# Tuning a minibinder against heme oxygenase

The starting design is a 68-residue, three-helix minibinder set against a mostly helical face of its target, heme oxygenase (biliverdin-producing) from Nevskia.

Target sequence: MTLSMGLATRLRSATASLHREVESSPLIATLLRGKLDRAGYCLLLRNLQPIYAALEARLPTLAEDPVIACIFDPMLARLPALEADLVTLQGASWSSLPLQEAAEVYQAHLLQLDAPGLVAHAYVRYLGDLAGGQMLARVVGRALVLDGDQGTAFYAFPSPGAAVLGQRFREGLDRIVLPETALSRIVDEACLGFRWHGDLFRALGVDCDLAQRSPLPLA

Starting design: SESSDRLLEELLDELFEVAKEYRRGPSEETRERIKEILERIRQVFEERGDDYDFPYFRAIEAEILEDD

This is the structural model for those sequences.
């Protein structure tokens, strides 16, 4: 009974409340009910792009860092698929879509963060993508009447697939060897990551005229 | 495993089709089928160690309970 919880369980427990708050924001609630239109979805992807750009600029350069090595896998990369979806859904000028200040601040933070801090934000983005991507691909594909998997490449993970990659990521989190104070800071940083996502999604919801609506009907 | 991913894809595809049928004409048969599919999806998420608690699934559950 004196064994400490693994980092994966600590992260899940500490962020659960914040994760629910993010999912209940008007923008994300609209997305998850299949009611977000193409313009709103492209604006969402546009504003996620700098987060993945920063993570994917940093993580591979740290692949041999003892902390990053525990969770790094090139198969996790989302940026190329996200940008392909933006090209498919918005067109070549997708980078002209506006960025929220919150996305730029978050990107700047990720570019300065140390290796343990980057683990926190990899958790916030990649484990969520691995866990929810198969469902979101269906929801988005139906809402936007997409042909096959065109426009939802962001949610598709290569072999060995989302289930195996997710299991490896969680096991990797538990292999990280750091002092307790550093592990606690990873957990705090992940909470900060979810709060940043909350701020970003609320701002995008205002841009999409979705603020403070009742839950939308399912598509 | 790839088989776990494939199973979840099949369950999700079926869920969306049965939910569409339910919305066109609610029936006890389609309500029970949705409940069965959601339970199987929950089991897949639990086997993966993933959080089942998606608002989309909760919204479907609420919808079928409100209609009886």
């Amino acid at each position: 009974m004196t064994l400490s919880m693994g980092l994966a369980t600590r992260l899940r427990s500490a962020t659960a409340s914040l994760h629910r708050e993010v999912e209940s924001s008007p923008l994300i609630a609209t997305l998850l009910r299949g009611k977000l239109d193409r313009a709103g979805y492209c604006l969402l992807l546009r504003n996620l792009q700098p987060i993945y750009a920063a993570l994917e600029a940093r993580l591979p350069t740290l692949a041999e860092d003892p902390v990053i090595a525990c969770i790094f896998d090139p198969m996790l990369a989302r940026l190329p698929a996200l940008e392909a979806d933006l090209v498919t859904l918005q067109g070549a000028s997708w980078s002209s879509l506006p960025l929220q200040e919150a996305a730029e601040v978050y990107q700047a933070h990720l570019l300065q963060l140390d290796a343990p801090g980057l683990v926190a934000h990899a958790y916030v983005r990649y484990l969520g993508d691995l866990a929810g991507g198969q469902m979101l691909a269906r929801v988005v594909g139906r809402a936007l009447v997409l042909d096959g998997d065109q426009g939802t490449a962001f949610y598709a993970f290569p072999s060995p697939g989302a289930a195996v990659l997710g299991q490896r990521f969680r096991e990797g989190l538990d292999r990280i060897v750091l002092p307790e104070t550093a592990l606690s800071r990873i957990v705090d940083e992940a909470c900060l990551g979810f709060r940043w996502h909350g701020d970003l999604f609320r701002a995008l919801g205002v841009d999409c005229d979705l603020a403070q609506r009742s839950p939308l009907p399912l598509a | 495993s790839e088989s776990s991913d494939r199973l979840l894809e099949e369950l999700l595809d079926e869920l969306f089709e049965v939910a569409k049928e339910y919305r066109r004409g609610p029936s006890e048969e389609t309500r029970e089928r949705i409940k069965e599919i959601l339970e199987r999806i929950r089991q897949v998420f639990e086997e993966r160690g993933d959080d089942y608690d998606f608002p989309y699934f909760r919204a479907i559950e609420a919808e079928i309970l409100e209609d009886d």

Binder helix 1 runs along target Q134, M135, R138 and R142. The end of helix 2 and the following loop meet target A131 and R170, while helix 3 reaches target L32, M135 and L218.

All structures and binding outcomes here are computed predictions, not measurements. Each step makes one or more swaps in the working design, the best binder so far.

## 1. L12->D

Does the L12->D variant bind more or less avidly than the starting design?

Prediction: Less avidly.

In helix 1, binder L12 rests against target Q134, M135 and R138. Aspartate gains salt bridges to target R138 and R142 but loses Q134. The new charge pairs apparently cannot replace leucine's nonpolar packing, so L12 stays.

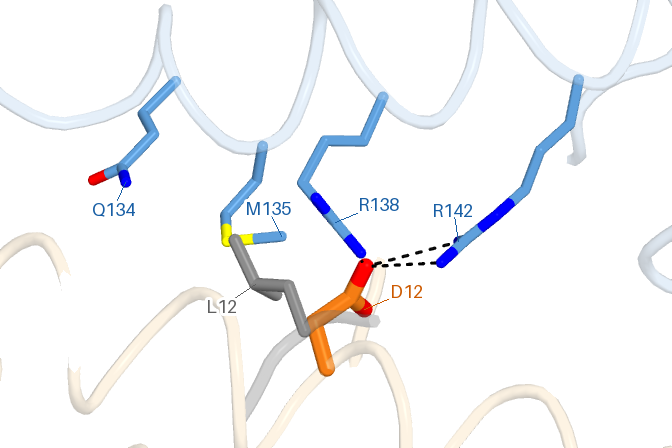
L12->D, with the old side chain gray, the new one orange, and target Q134, M135, R138 and R142 blue. Throughout, dashed lines are the polar contacts of just the one model drawn; the description keeps to bonds found in a majority of the models.

## 2. I60->V

Is I60->V worth keeping?

Prediction: Yes, binding improves.

This helix 3 position leaves target L218 and now grazes target L32. The binder shifts, bringing its Y56 against target L32 and its E9 into a hydrogen bond with target Q134. The gain may owe more to repositioning than to valine's own contact. V60 is carried forward.

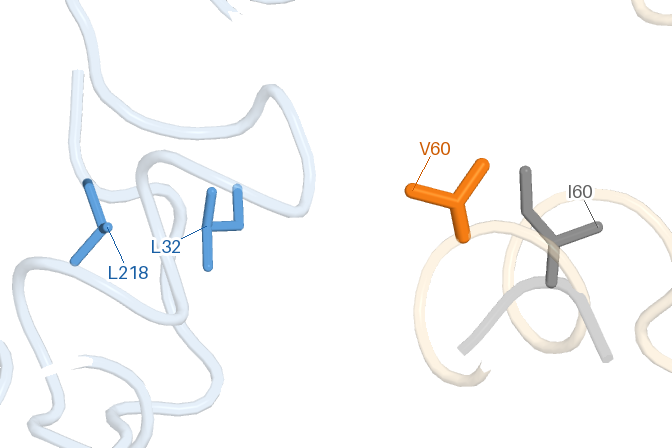
I60->V with target L32 and L218.

## 3. A59->Y

For binding, is A59->Y an upgrade or a downgrade?

Prediction: Neither; a sideways move.

Binder A59, in helix 3, has no consistent partner. Tyrosine reaches target L32, R33 and L218, but the binder moves and its E9 loses target Q134. Gains and losses may cancel, and A59 stays.

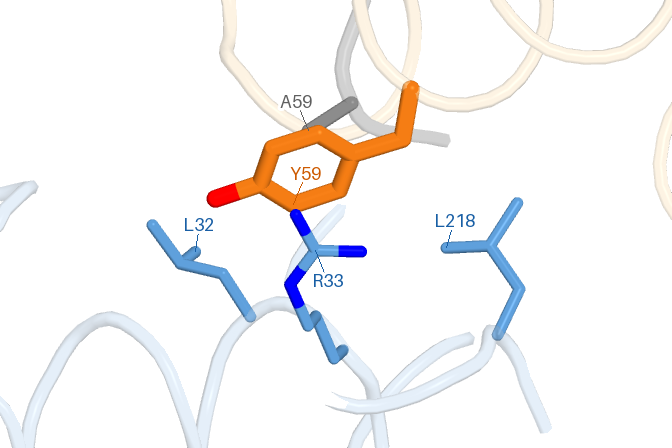
A59->Y with target L32, R33 and L218.

## 4. R48->M and Y56->A

Do R48->M and Y56->A together leave binding intact?

Prediction: No, they impair it severely.

In helix 2, methionine keeps the contact with target A163 and the backbone hydrogen bond to target R170, but loses arginine's hydrogen bond to target Q134. In helix 3, alanine retains target L32 and gives up M135. This step cannot divide the blame, and neither swap is adopted.

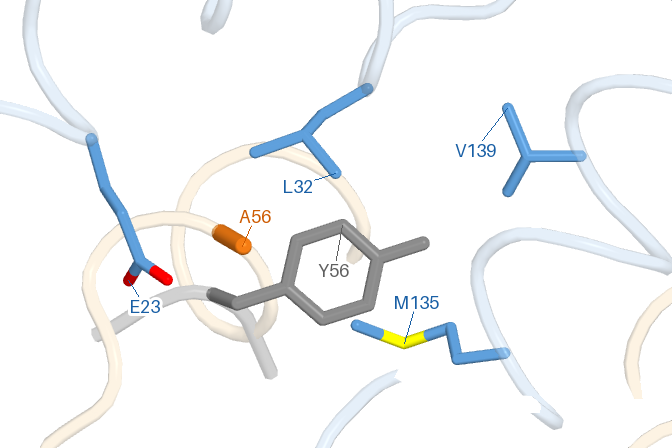
Y56->A with target E23, L32, M135 and V139.

## 5. R48->M

Does R48->M alone improve the fit to the target?

Prediction: No, binding worsens sharply.

The variant cannot be placed reliably, so its contacts are unknown. Methionine lacks the charged, hydrogen-bonding tip of binder R48, which may help seat helix 2 near target Q134 and A163. R48 stays.

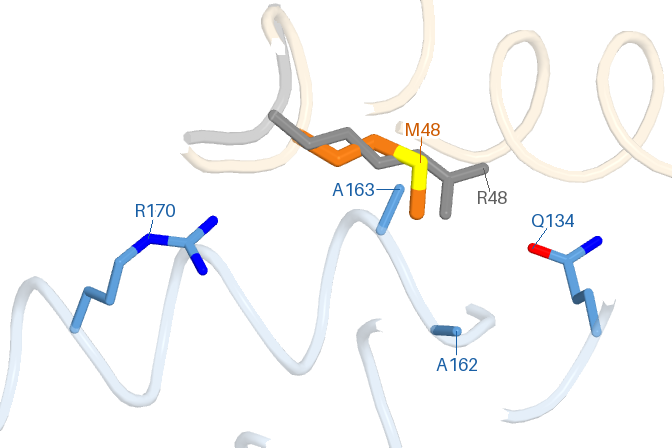
R48->M laid onto the earlier design's pose, with target Q134, A162, A163 and R170.

## 6. D5->M

Does the D5->M variant bind more or less avidly than the working design?

Prediction: Far less avidly.

Early in helix 1, binder D5 nestles against target G161 and A162 and hydrogen-bonds to the backbone of A162 and A163. A carboxylate suits the exposed amide groups at the start of a helix. Methionine probably forfeits that match, though no dependable pose emerges to show it. D5 stays.

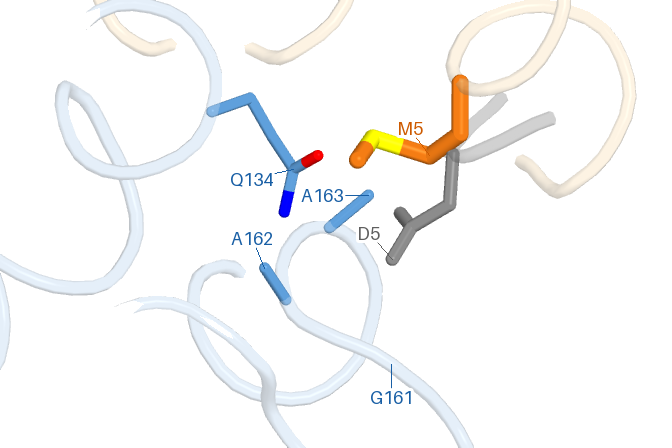
D5->M with target Q134, G161, A162 and A163.

## 7. R23->W

Would R23->W be worth adopting?

Prediction: No, binding declines steeply.

Binder R23, in helix 1, has no stable target contact in the working design, yet tryptophan leaves the binder's placement uncertain. The contacts do not explain this loss. R23 stays.

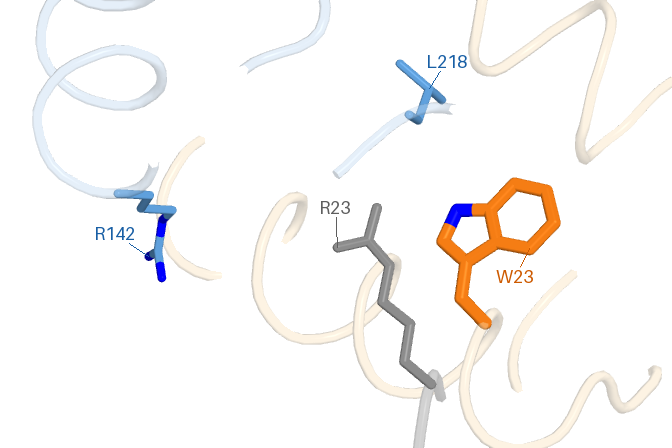
R23->W with target R142 and L218.

## 8. E9->G, F16->M, K20->D and D50->F

Is the combination of E9->G, F16->M, K20->D and D50->F an upgrade or a downgrade?

Prediction: An upgrade.

In helix 1, G9 trades glutamate's links to target Q134 and R138 for a backbone hydrogen bond to R138. Binder M16 keeps target R138 and R142 and adds M135. Binder D20 forms a salt bridge with target R142, where lysine had no regular partner.

In the loop after helix 2, F50 gives up a salt bridge to target R170 and extends its packing from target A131 to L127 and L130. Better charge matching and nonpolar burial could both help, but the pose also shifts and no swap is isolated. All four are carried forward.

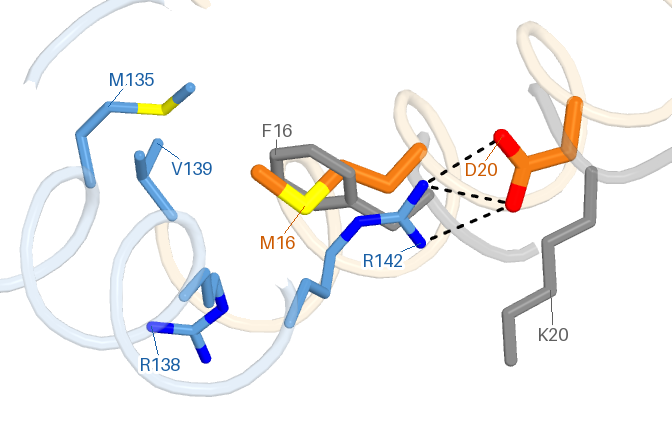
F16->M and K20->D with target M135, R138, V139 and R142.

## 9. L12->V

Does L12->V leave binding intact?

Prediction: No, it impairs binding greatly.

Valine still touches target M135 and R138 but no longer reaches Q134, which also loses hydrogen bonds from binder D5 and R48. Aspartate dropped the same packing contact, suggesting that this position needs leucine's reach as well as its nonpolar character. L12 stays.

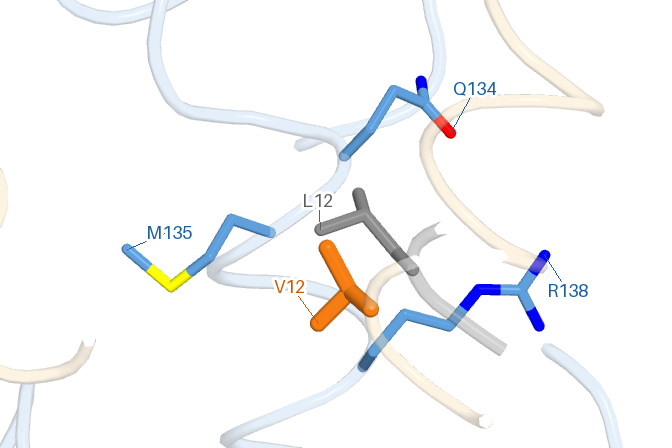
L12->V with target Q134, M135 and R138.

## 10. D5->A

Does D5->A improve complementarity at the interface?

Prediction: No, binding becomes much worse.

Alanine preserves the backbone hydrogen bond to target Q134. It loses the packing against target G161 and A162 and the bonds to the backbone of A162 and A163, supporting the idea that aspartate's side chain is an anchor. D5 stays.

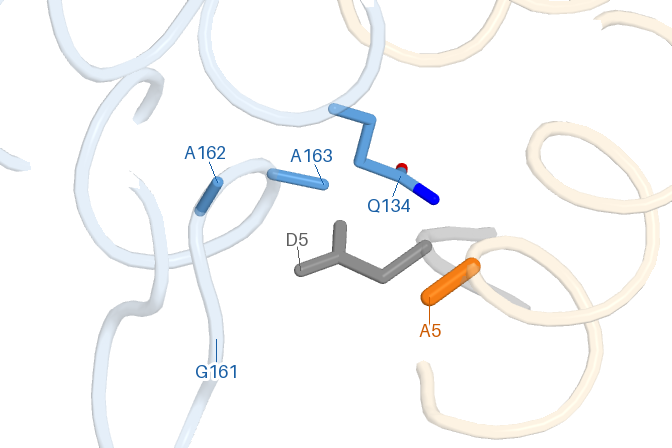
D5->A with target Q134, G161, A162 and A163.

## 11. D5->E

With D5->E, is the target held more or less avidly?

Prediction: Less avidly.

Glutamate reproduces aspartate's contacts, although binder E2 loses its hydrogen bond to target S159. The penalty is smaller than with methionine or alanine. The carboxylate seems to matter most, with the shorter chain presenting it better. D5 stays.

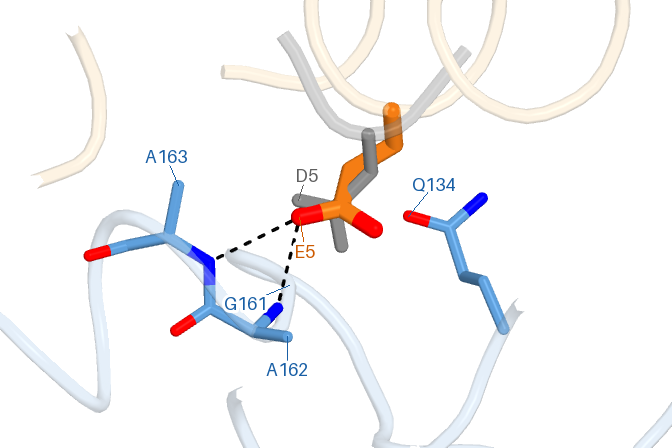
D5->E with target Q134, G161, A162 and A163.

## 12. F54->S

For binding purposes, is F54->S worth keeping?

Prediction: Yes, binding improves.

Binder F54, in the loop before helix 3, leans on target L32 and M135, whereas serine only brushes target E23 and M135. Binder G49 gains a backbone hydrogen bond to target R12 as binder D51 loses its salt bridge there, and binder Y56 reaches target V139. Removing the ring may let its neighbours settle. S54 joins the working design.

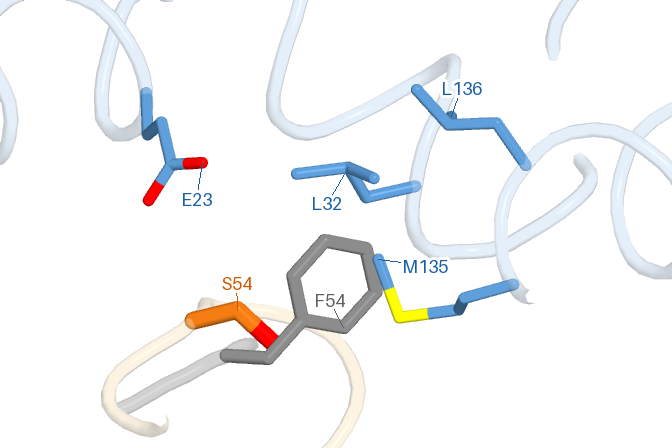
F54->S with target E23, L32, M135 and L136.

## 13. D13->Y, F45->W, D53->H and F57->E

Do D13->Y, F45->W, D53->H and F57->E amount to an upgrade or a downgrade?

Prediction: A large downgrade.

The variant has no trustworthy placement. Tyrosine removes the helix 1 charge that paired with target R138, and glutamate puts a charge where helix 3 met target M135. Binder F45 in helix 2 only skimmed target A131, as loop residue D53 did target R20 and E23. Any of these swaps could contribute, and all are dropped.

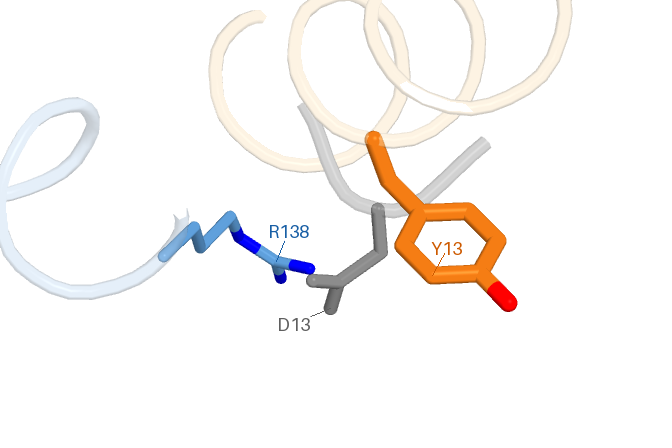
D13->Y with target R138.

## 14. S54->L and Y56->L

Is binding left intact by S54->L and Y56->L?

Prediction: No, it is impaired.

Binder L54 loses serine's light contacts and finds no lasting partner. Binder L56 keeps target M135, exchanges V139 for L32 and L136, and adds a backbone hydrogen bond to target E23. Renewed bulk at position 54 may be unhelpful, but the contacts give no clear cause. Neither swap is kept.

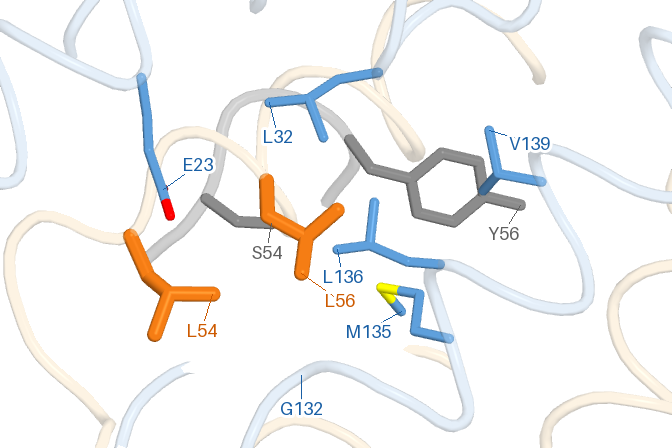
S54->L and Y56->L with target E23, L32, G132, M135, L136 and V139.

## 15. Y56->A and E63->G

Do Y56->A and E63->G improve complementarity with the target?

Prediction: Yes, binding improves.

Both sit in helix 3. Binder A56 leaves target M135 and V139 for L32 and a backbone hydrogen bond to target E23. Position 63, previously unengaged, lightly touches target R33. Binder A59 also meets target L32, although binder R48 loses its bond to target Q134.

Smaller side chains may let the helix sit closer, but neither swap can claim the credit alone. Both are carried forward. The earlier loss with Y56->A plausibly came from R48->M, which is damaging by itself.

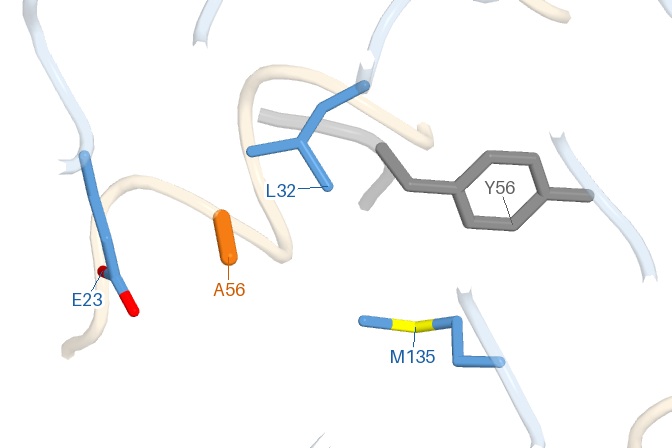
Y56->A, with the old binder laid onto the new pose beside target E23, L32 and M135.

## 16. A62->E

Does the A62->E variant bind more or less avidly?

Prediction: About equally avidly.

At this helix 3 position, alanine and glutamate both just graze target R33. Despite the opposite charges, no salt bridge appears. A62 stays.

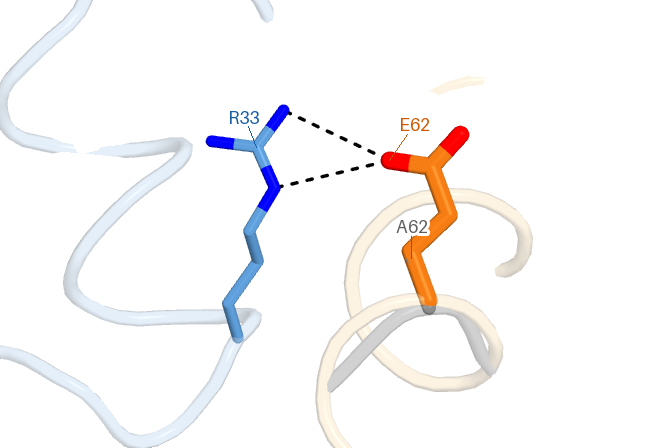
A62->E with target R33.

## 17. F50->W

Would F50->W be worth keeping?

Prediction: Not especially; binding barely changes.

Binder F50 lies against target L127 and A131, while tryptophan covers target L130, A131 and A162. Either ring seems to serve the loop on this nonpolar patch. F50 stays.

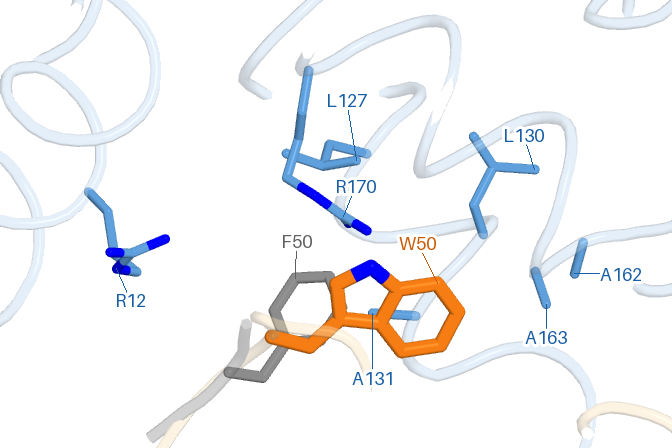
F50->W with target residues including L127, L130, A131 and A162.

## 18. V60->I

Is V60->I an upgrade or a downgrade?

Prediction: Neither; binding is about the same.

Both side chains touch target L32, M135 and V139 from helix 3. Valine's advantage in step 2 apparently depended on the earlier sequence and pose. V60 stays.

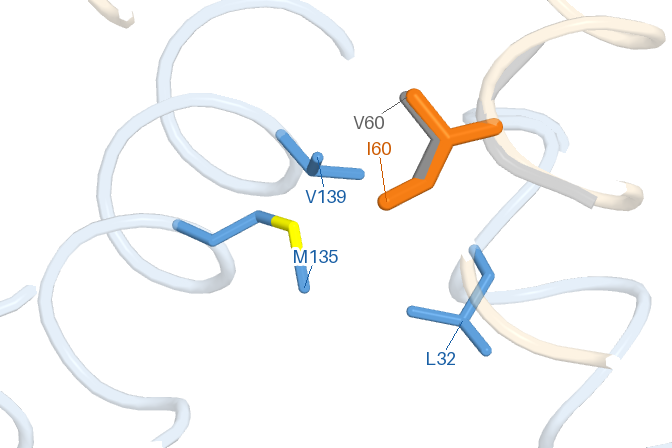
V60->I with target L32, M135 and V139.

## The resulting design

The best design comes from step 15 and is predicted to bind far better than the start, with a confidently modelled interface. It carries E9->G, F16->M, K20->D, D50->F, F54->S, Y56->A, I60->V and E63->G.

Final design: SESSDRLLGELLDELMEVADEYRRGPSEETRERIKEILERIRQVFEERGFDYDSPAFRAVEAGILEDD

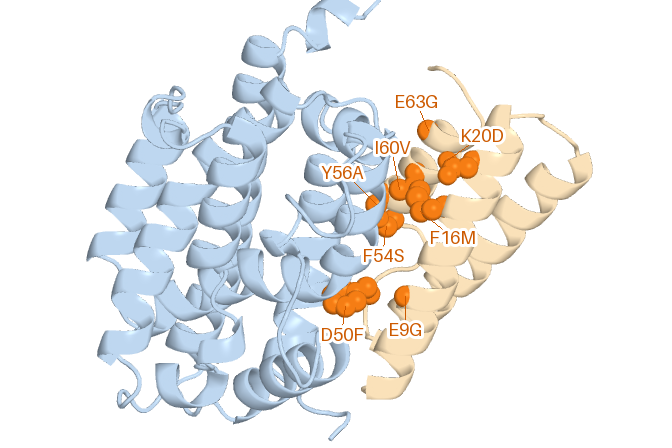
The final complex, with the target pale blue, the binder pale orange, and side chains that differ from the start as orange spheres.

## What this target wants

The predictions favor three binder anchors: a short carboxylate at D5 for the backbone of target A162 and A163, leucine at position 12 to span target Q134, M135 and R138, and R48 beside target A163 and R170. Every replacement tried at these positions weakens predicted binding, though only methionine was tried at 48.

Around them, the favored design pairs acidic D13 and D20 with target R138 and R142, lays M16 against the same arginines, and puts an aromatic ring at position 50 near target A131. Support for these comes mostly from grouped swaps.

Toward target E23, L32 and M135, the predictions lean to small side chains at binder positions 54 and 56, with valine or isoleucine at 60. They argue against leucines at both 54 and 56, tryptophan at binder position 23, and trading L12's packing for extra salt bridges.